# Antibody loops against a SnoaL-like enzyme

The target is a putative SnoaL-like aldol condensation-catalyzing enzyme from Streptomyces, possibly a single domain of it. The site combines a helical surface with neighboring loops and strands, and offers both hydrophobic and charged side chains.

Target sequence: MSTPEQNRELVLTAFDTLFGKRDYEAAQEFWSEDYRQHSRHIPPGREGLFDLVRALPATLRYDNQLAVAEGDYVMLYGRYSGTGDAAAVVADVVHVENGRLTEHWDVWEDEASRAESASGLPMFGDHFPPDRAG

The binder is an antibody Fv, starting from: VH: EVQLVESGGGLVQPGGSLKLSCAASGFTLSDYWMNWVRQAPGKGLEWVARITSKKSKYDTYYADSVKDRFTISRDDSKNTAYLQMNNLKTEDTAVYYCAREVIEDGGVYLYWGQGTLVTVSS VL: QTVVTQEPSLTVSPGGTVTLTCGSSTGRSWFLALANWVQQKPGQAPRGLIGSASNKFSGTPARFSGSLLGGKAALTLSGVQPEDEAEYYCLLPGGWDLVFGGGTKLTVL

Structure prediction before any mutation:
């Protein structure tokens, strides 16, 4: 059984391996063969996730702002960018078992520009993205 | 040379059944996701069903309008995908296309067959 | 349920420039990067033109280009030819389905 701190580091390393390095062979060692996901837009299973990443532009980038762990769960607050359109700000929840990512949930939203922000504060980091045309 | 050839269309009465085939050549069908897409006369394209690759464990998905009446399948030894259509309705009248879905680093692409006409009429 | 929205029809003169757009009801920019553009001429099967928003299929004429503009996928034809008169579909690959727009009928004067 891994500690919450070990789970946190495992998940951050897995995310860098898949989204940062695009090393699908190495990523298979992090994602369980029985991996399940509840995302509304990711195809089923480990292979569905890997196929989605393959389909996205090579400029895809994940940036993490916060990762916290409790028991066998890790919650991440991050930003996916580099698709040629507005970035997504995403809360990812990941279950870890036996040193592997086994289950995943997310909620996400297009990153708000300054014009779209009711608070006047950015959703991610310290800077607003440019306004979307229209 | 990569080709998709649909067959098995025809005239059928409401409540009847047909089985469509999509014969693939020039590539290994088990490596790719396959879709059926239909087009009613004078209308747009409508997705019908999907079957995933061998690697993705041959999962199947259906549009709500055809769920429980249509069954997508594949026989990789014959390099052929199928659509079994049961309890056909007049609104199922359409040209049916099979489409190969190719996912590669940096892109998703659909490749189309020539289509087969299904007419459901009394 | 995701809805993909396209202009129902557009008209352009030969040699002109026209831009077709493709919007998603969810507003998800991630899936717009997967957008495919498909051409269908009267009496013919659909033909892929653009995959993943901007990547040309083999044989797509240089006058066709794809992009992401203002939260939509866009297909731009520069120097339109009479043979470009066709219906153009945008589609978004989903997790378990394909979602088609209603198609844009392009009339070349």
């Amino acid at each position: 059984m891994s500690t919450p701190e070990q789970n946190r580091e495992l998940v951050l390393t897995a995310f860098d391996t898949l989204f940062g390095k695009r090393d699908y062979e190495a990523a298979q060692e992090f994602w369980s063969e029985d991996y399940r996901q509840h995302s509304r837009h990711i195809p089923p299973g480990r292979e569905g996730l890997f196929d989605l990443v393959r389909a996205l532009p090579a400029t895809l980038r994940y940036d993490n702002q916060l990762a916290v762990a409790e028991g066998d769960y890790v919650m991440l607050y991050g930003r996916y960018s580099g698709t040629g359109d507005a970035a997504a700000v995403v809360a990812d929840v990941v279950h870890v078992e036996n040193g592997r990512l086994t289950e995943h949930w997310d909620v996400w939203e297009d990153e708000a520009s300054r014009a779209e922000s009711a608070s006047g504060l950015p959703m991610f980091g310290d800077h607003f993205p440019p306004d979307r045309a229209g | 040379e990569v080709q998709l050839v649909e067959s098995g269309g025809g005239l059928v009465q409401p409540g009847g059944s047909l089985k469509l085939s999509c014969a693939a050549s020039g590539f290994t069908l088990s490596d790719y996701w396959m879709n059926w897409v239909r087009q009613a006369p004078g209308k747009g394209l409508e997705w019908v069903a999907r079957i995933t690759s061998k690697k993705s464990k041959y999962d199947t998905y259906y549009a709500d309008s055809v769920k429980d009446r249509f069954t997508i399948s594949r026989d990789d030894s014959k390099n052929t995908a199928y659509l079994q259509m049961n309890n056909l309705k007049t609104e199922d009248t359409a040209v049916y296309y099979c489409a190969r879905e190719v996912i590669e680093d940096g892109g998703v692409y659909l490749y189309w067959g020539q289509g087969t006409l299904v007419t459901v009429s009394s | 349920q995701t809805v993909v929205t396209q202009e129902p029809s557009l008209t352009v003169s030969p040699g002109g420039t026209v831009t077709l757009t493709c919007g998603s009801s969810t507003g998800r920019s991630w899936f717009l990067a997967l957008a495919n553009w498909v051409q269908q001429k009267p009496g013919q099967a659909p033909r892929g033109l653009i995959g993943s928003a901007s990547n040309k299929f083999s044989g797509t004429p240089a006058r066709f280009s794809g992009s992401l503009l203002g939260g939509k996928a866009a297909l731009t034809l520069s120097g339109v030819q009479p043979e470009d008169e066709a219906e153009y579909y945008c589609l978004l690959p989903g997790g378990w389905d394909l979602v088609f727009g209603g198609g844009t009928k392009l009339t070349v004067l």

All structures and outcomes here are computed predictions, with no experimental test behind them. Residues are numbered sequentially along each chain, not by an antibody scheme. Each variant is made from, and compared with, the best design so far, called the parent sequence.

## Across CDR-H3, CDR-L1 and CDR-L3

The first variant combines heavy-chain p.Asp105Asn with light-chain p.Phe31Tyr and p.Gly95Leu. The original aspartate grazes target Tyr24 and Arg54, the phenylalanine rests on target His41, and the glycine skims the target loop from His41 to Pro44.

The predicted effect is a large loss of binding relative to the parent sequence. No reliable pose emerges, and the blame cannot be assigned to any one mutation.

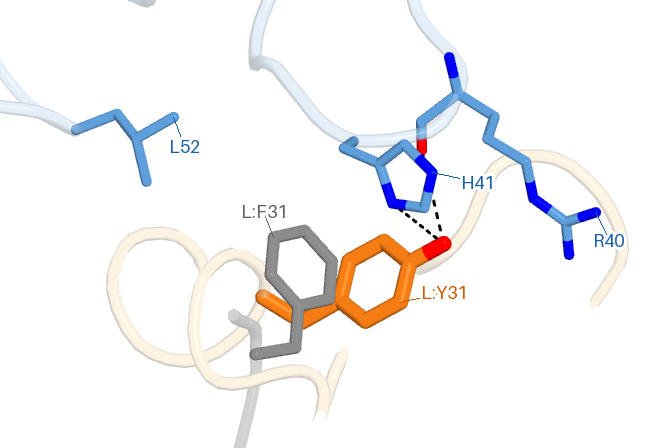
Light-chain p.Phe31Tyr near target Arg40, His41 and Leu52, with the old side chain gray, the new one orange and target residues blue. Dashes in these pictures mark polar contacts in a single prediction; the text goes by what most predictions agree on, which may be fewer bonds.

Next come heavy-chain p.Ser56Asn and p.Gly106Leu with light-chain p.Gly27Lys. Heavy-chain Gly106 shares a backbone hydrogen bond with target Arg54. The serine only brushes target Glu47 and Asp51, as the light-chain glycine does target Asp110.

This variant is modelled as a looser binder than the parent sequence. Its placement is uncertain, so a disturbed backbone bond is just one possible cause.

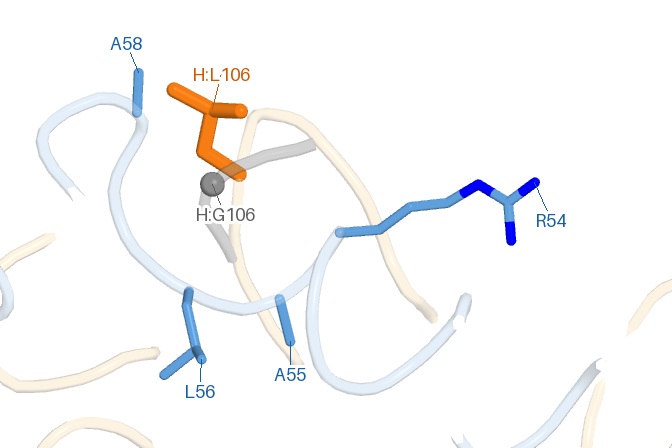
Heavy-chain p.Gly106Leu, overlaid on the parent pose near target Arg54, Ala55, Leu56 and Ala58.

Light-chain p.Leu34Trp replaces a CDR-L1 leucine lying against target Ala55 and Leu56.

With this mutation made, the parent sequence is expected to remain by far the better binder. The variant finds no convincing pose, perhaps because a rigid indole cannot fit against the end of the target helix.

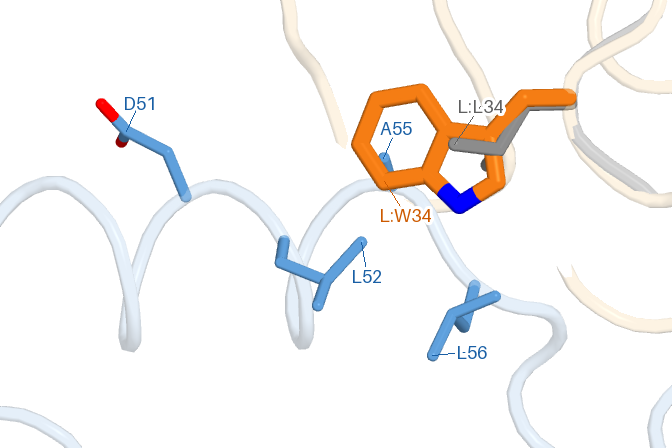
Light-chain p.Leu34Trp, overlaid on the parent pose near target Asp51, Leu52, Ala55 and Leu56.

Light-chain p.Gly95Ala adds a methyl group to the CDR-L3 glycine beside target His41 to Pro44.

The mutation improves predicted binding and joins the parent sequence. The alanine settles against target Pro43, while light-chain Arg28 gains a hydrogen bond to the backbone of target Trp108 and light-chain Trp30 reaches target Leu60. A methyl plausibly fills a small gap and steadies the loop. The earlier leucine may have been too large, though it was never tried alone.

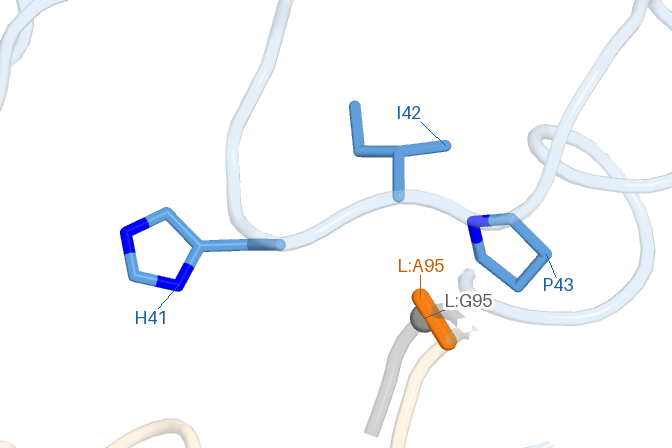
Light-chain p.Gly95Ala beside target His41, Ile42 and Pro43.

## CDR-H3 against the helix

Heavy-chain p.Gly106Trp puts the largest side chain on the residue whose backbone bonds to target Arg54.

The computed result is a much looser binder than the parent sequence, with no dependable pose. Glycine may help this loop turn tightly and bring its backbone close to the target.

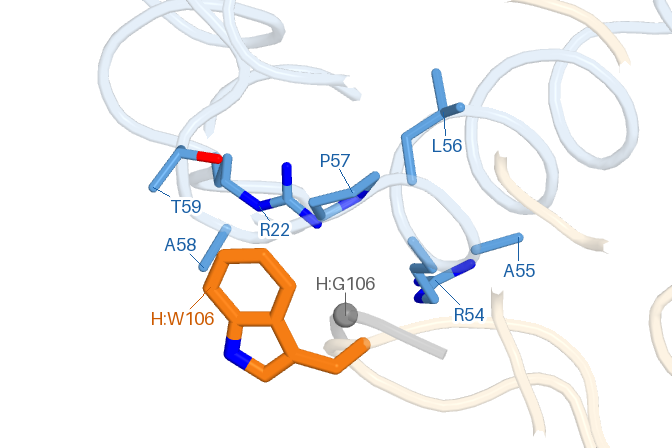
Heavy-chain p.Gly106Trp, overlaid on the parent pose near target Arg22 and Arg54 through Thr59.

Heavy-chain p.Ile103Tyr changes an isoleucine that lies across target Asp51, Arg54 and Ala55.

Here the parent sequence is predicted to be the better binder by a wide margin. The variant cannot be placed with confidence; a broad, stiff ring may sit poorly on this face of the helix.

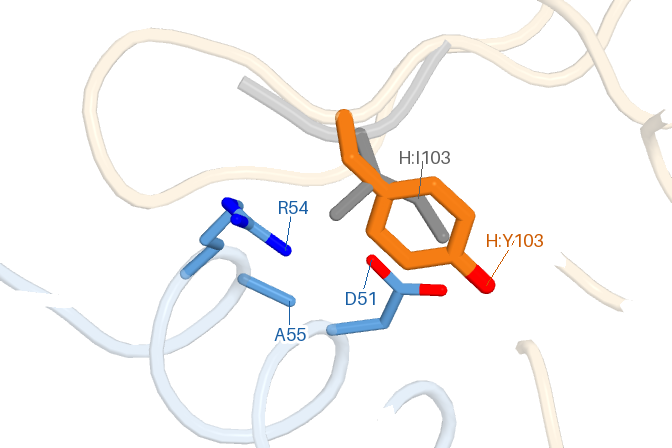
Heavy-chain p.Ile103Tyr, overlaid on the parent pose near target Asp51, Arg54 and Ala55.

## CDR-L1 and the hydrophobic patch

Light-chain p.Trp30Phe shrinks an aromatic residue nestled among target Leu56, Leu60, Tyr80, Thr83, Ala88 and Trp108.

Predicted binding improves greatly, and this variant becomes the parent sequence. Phenylalanine keeps those neighbors, adds target Ala87 and hydrogen-bonds through its backbone to target Asp110. Heavy-chain Trp33 and Ser56 also engage target Asp51, and heavy-chain Asp105 meets target Tyr24, although light-chain hydrogen bonds to target Asp85 and Ala86 disappear. Removing the bulky indole may let the whole Fv seat better.

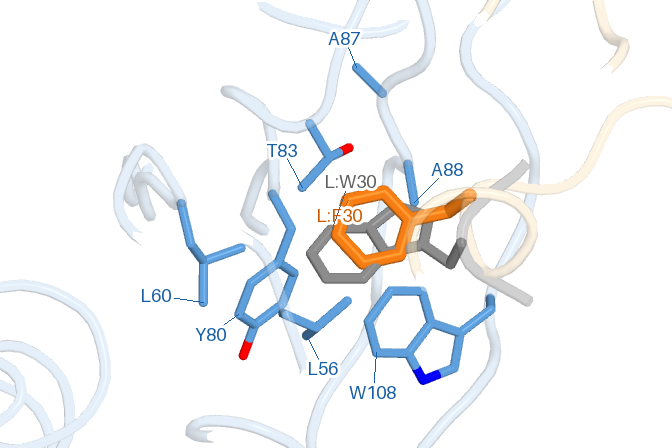
Light-chain p.Trp30Phe among target Leu56, Leu60, Tyr80, Thr83, Ala87, Ala88 and Trp108.

Heavy-chain p.Trp33Phe and p.Gly106Trp arrive together with light-chain p.Arg28His. Beforehand, the CDR-H1 tryptophan touches target Pro43 and Asp51, and the glycine bonds to target Arg54. The arginine lies against target Asp110 and the similarly positive Arg132.

The combination is expected to bind more loosely than the parent sequence. The new phenylalanine hardly reaches target Asp51, and the histidine contacts target His41 and Trp108. This time heavy-chain Trp106 finds room against target Arg22, Pro57 and Ala58, but its backbone bond is gone, as are the polar links of heavy-chain Ser56 and Asp105. Those losses may outweigh the added packing.

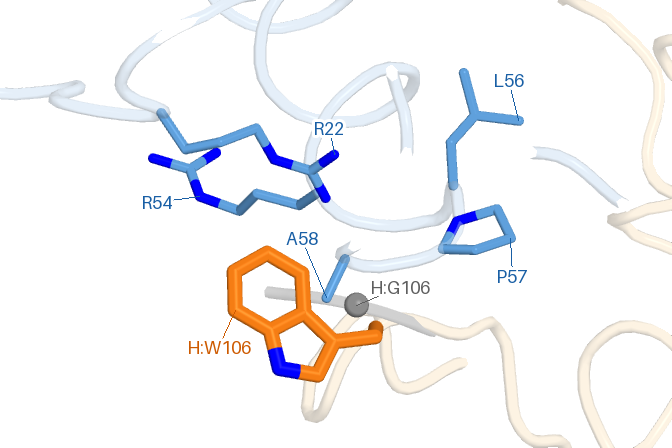
Heavy-chain p.Gly106Trp near target Arg22, Arg54, Leu56, Pro57 and Ala58.

Another variant combines heavy-chain p.Trp33Ile with light-chain p.Arg28Ser and p.Trp96Val. The first two positions start with the contacts just described, while light-chain Trp96 in CDR-L3 only grazes target Arg40.

With these mutations in place, the parent sequence is predicted to be outperformed, and all three carry forward. The serine hydrogen-bonds to target Asp110, the valine rests on target Pro44, and the isoleucine makes no lasting contact. Light-chain Leu34 gains target Leu52, while the hydrogen bonds of heavy-chain Ser56 and light-chain Phe30 lapse, along with the packing of light-chain Ala95. Less repulsion from target Arg132 could help, but no mutation can be credited separately.

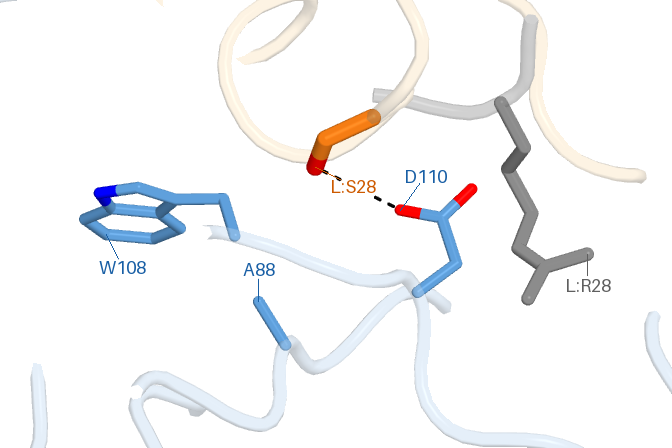
Light-chain p.Arg28Ser near target Ala88, Trp108 and Asp110, with the earlier binder overlaid on the variant's pose.

Light-chain p.Phe31Met swaps out a ring that now touches target His41, Leu52 and Trp108.

Its computed effect is to reduce binding relative to the parent sequence. Methionine holds no stable contact, and light-chain Ser28 loses its bond to target Asp110. A flexible chain seems a poor substitute for a flat ring here.

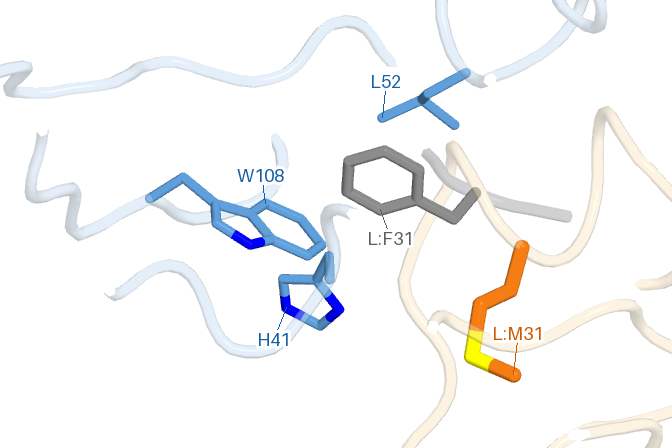
Light-chain p.Phe31Met beside target His41, Leu52 and Trp108.

Light-chain p.Phe30Arg introduces a charge where phenylalanine occupies the patch around target Leu56, Tyr80 and Trp108.

The variant is modelled as roughly on par with the parent sequence, which is retained. Arginine has no consistent partner, and light-chain Ser28 and Ser29 let go of target Asp110. Instead, light-chain Phe31 leans on target Thr83, and light-chain Leu32 and Ala33 form backbone hydrogen bonds with it. This alternative arrangement may compensate for the missing ring.

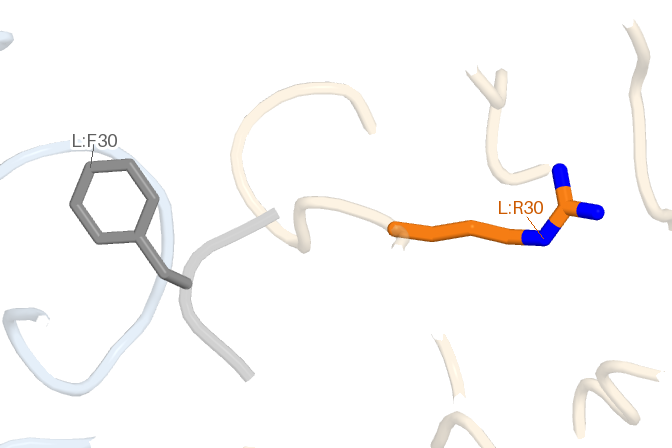
Light-chain p.Phe30Arg, with the earlier binder overlaid on the variant's pose and no target residue near enough to draw.

## The side chains of CDR-H3

Heavy-chain p.Val108Met lengthens a residue in contact with target Ala55.

The variant is expected to match the parent sequence and is not kept. Methionine touches the same alanine, so the extra length apparently adds little.

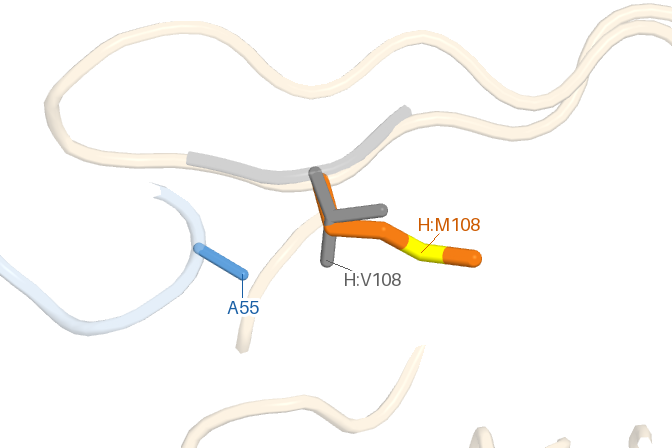
Heavy-chain p.Val108Met beside target Ala55.

Heavy-chain p.Ile103Arg revisits the isoleucine spanning target Asp51, Arg54 and Ala55.

It does essentially nothing to predicted binding, so the parent sequence stands. Arginine lies along target Asp51 and Ala55 and hydrogen-bonds to the aspartate's backbone. Heavy-chain Asp105 gains packing against target Arg22, but heavy-chain Lys55 loses its salt bridge to target Glu47, and light-chain Phe30 leaves target Leu60. Unlike tyrosine, arginine may be flexible enough to follow the helix surface.

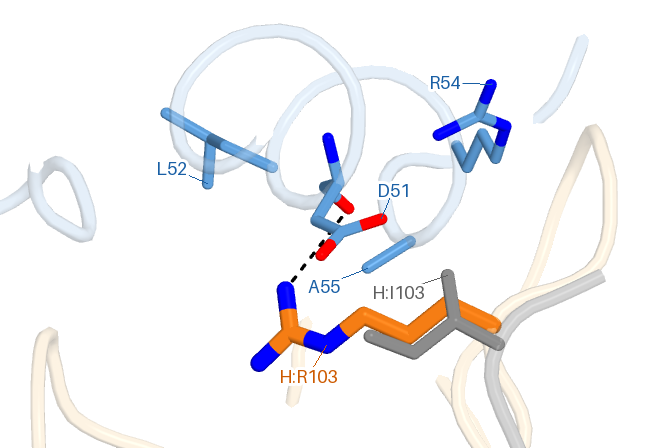
Heavy-chain p.Ile103Arg near target Asp51, Leu52, Arg54 and Ala55.

Heavy-chain p.Asp105Glu extends an acid that forms a salt bridge with target Arg22 and both touches and hydrogen-bonds to target Tyr24.

Computed binding is about level with the parent sequence, which stays. Glutamate preserves these interactions, suggesting that a carboxylate works at either length.

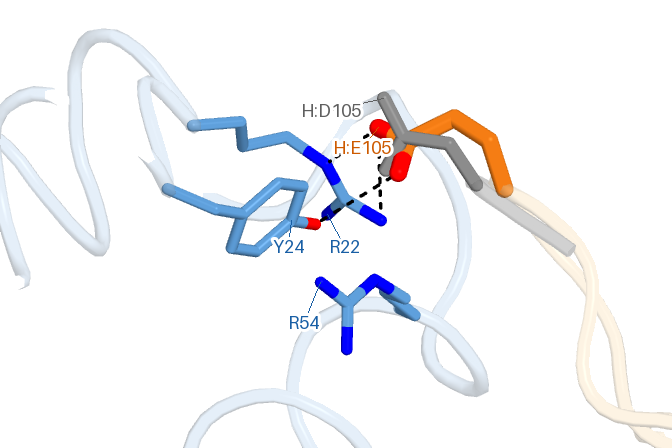
Heavy-chain p.Asp105Glu near target Arg22, Tyr24 and Arg54.

## The light chain at the helix tip

Light-chain p.Ser52Tyr replaces a CDR-L2 serine that hydrogen-bonds to the backbone of target Ala55.

The parent sequence is predicted to remain the better binder. Tyrosine reaches target Pro57, Thr83 and Gly84, bonding to the glycine's backbone, and heavy-chain Gly107 gains a backbone bond to target Ala55. However, the serine's bond is lost, and heavy-chain Asp105 parts from target Arg22 and Tyr24. The local gains may come at the price of shifting CDR-H3.

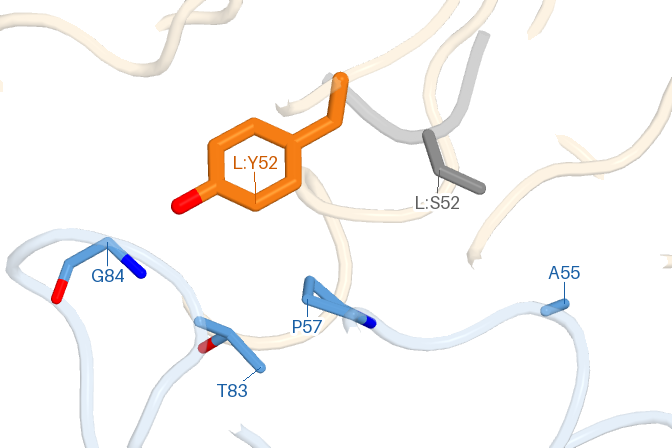
Light-chain p.Ser52Tyr near target Ala55, Pro57, Thr83 and Gly84.

Light-chain p.Ser52Leu exchanges the same hydrogen-bonding serine for a branched hydrocarbon.

This reduces modelled binding relative to the parent sequence. Leucine touches target Pro57, and again heavy-chain Gly107 gains its bond while heavy-chain Asp105 loses its partners. The repeated pattern suggests that a small polar residue keeps the Fv better aligned.

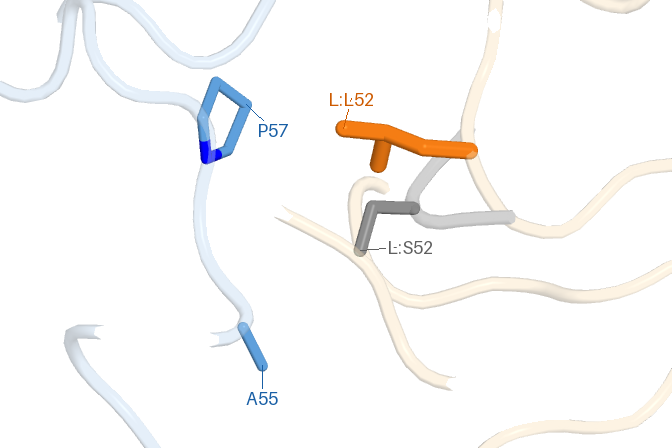
Light-chain p.Ser52Leu beside target Ala55 and Pro57.

Light-chain p.Leu34Tyr alters the leucine now seated against target Leu52, Ala55 and Leu56.

The prediction is a looser binder than the parent sequence. Tyrosine keeps those contacts and adds a hydrogen bond to the backbone of target Leu52, yet heavy-chain Asp105 disengages from target Arg22 and Tyr24. As with tryptophan here, the ring is probably too bulky.

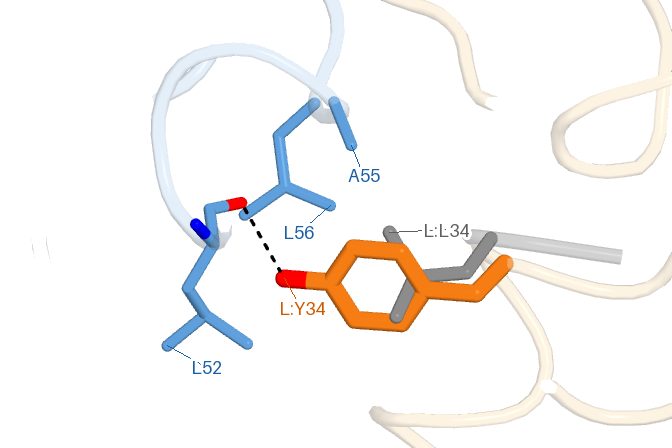
Light-chain p.Leu34Tyr against target Leu52, Ala55 and Leu56.

## The whole interface

The best design carries heavy-chain p.Trp33Ile and light-chain p.Arg28Ser, p.Trp30Phe, p.Gly95Ala and p.Trp96Val. It is predicted to bind far better than the start, with a confidently modelled interface.

Its sequence: VH: EVQLVESGGGLVQPGGSLKLSCAASGFTLSDYIMNWVRQAPGKGLEWVARITSKKSKYDTYYADSVKDRFTISRDDSKNTAYLQMNNLKTEDTAVYYCAREVIEDGGVYLYWGQGTLVTVSS VL: QTVVTQEPSLTVSPGGTVTLTCGSSTGSSFFLALANWVQQKPGQAPRGLIGSASNKFSGTPARFSGSLLGGKAALTLSGVQPEDEAEYYCLLPGAVDLVFGGGTKLTVL

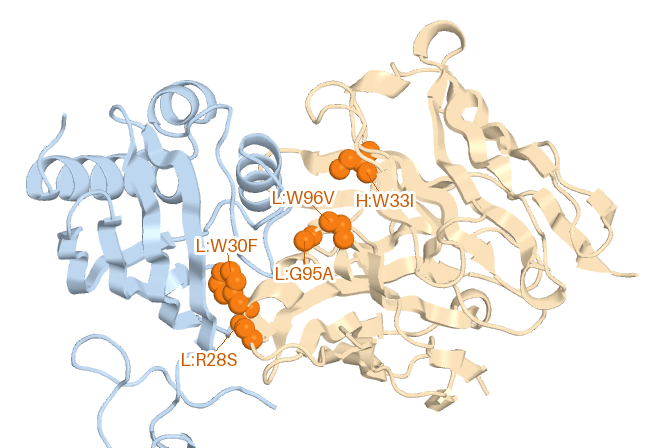
The final complex, with the target pale blue, the binder pale orange and side chains that differ from the start as orange spheres.

The predictions favor moderately sized hydrophobic residues in CDR-L1: light-chain Phe30 in the patch around target Tyr80 and Trp108, light-chain Phe31 against target His41, and light-chain Leu34 on the helix. Light-chain position 30 prefers phenylalanine to tryptophan, though arginine is tolerated with different contacts. Light-chain Ser28 and Ser29 supply hydrogen bonds to target Asp110, and compact light-chain Ala95 and Val96 appear to suit the neighboring proline-bearing loop.

In CDR-H3, the favored arrangement has heavy-chain Gly106 and Gly107 bonding to the backbone of target Arg54, and either acid at heavy-chain position 105 facing target Arg22 and Tyr24. Heavy-chain position 103 accepts isoleucine or arginine, and 108 valine or methionine. Nearby, heavy-chain Lys55 pairs with target Glu47, and light-chain Ser52 is best left small and polar.

Above all, the predictions argue against added bulk around the target helix, especially aromatic rings at heavy-chain positions 103 and 106 or light-chain positions 34 and 52. A larger side chain can gain contacts of its own while costing the interface useful polar ones elsewhere.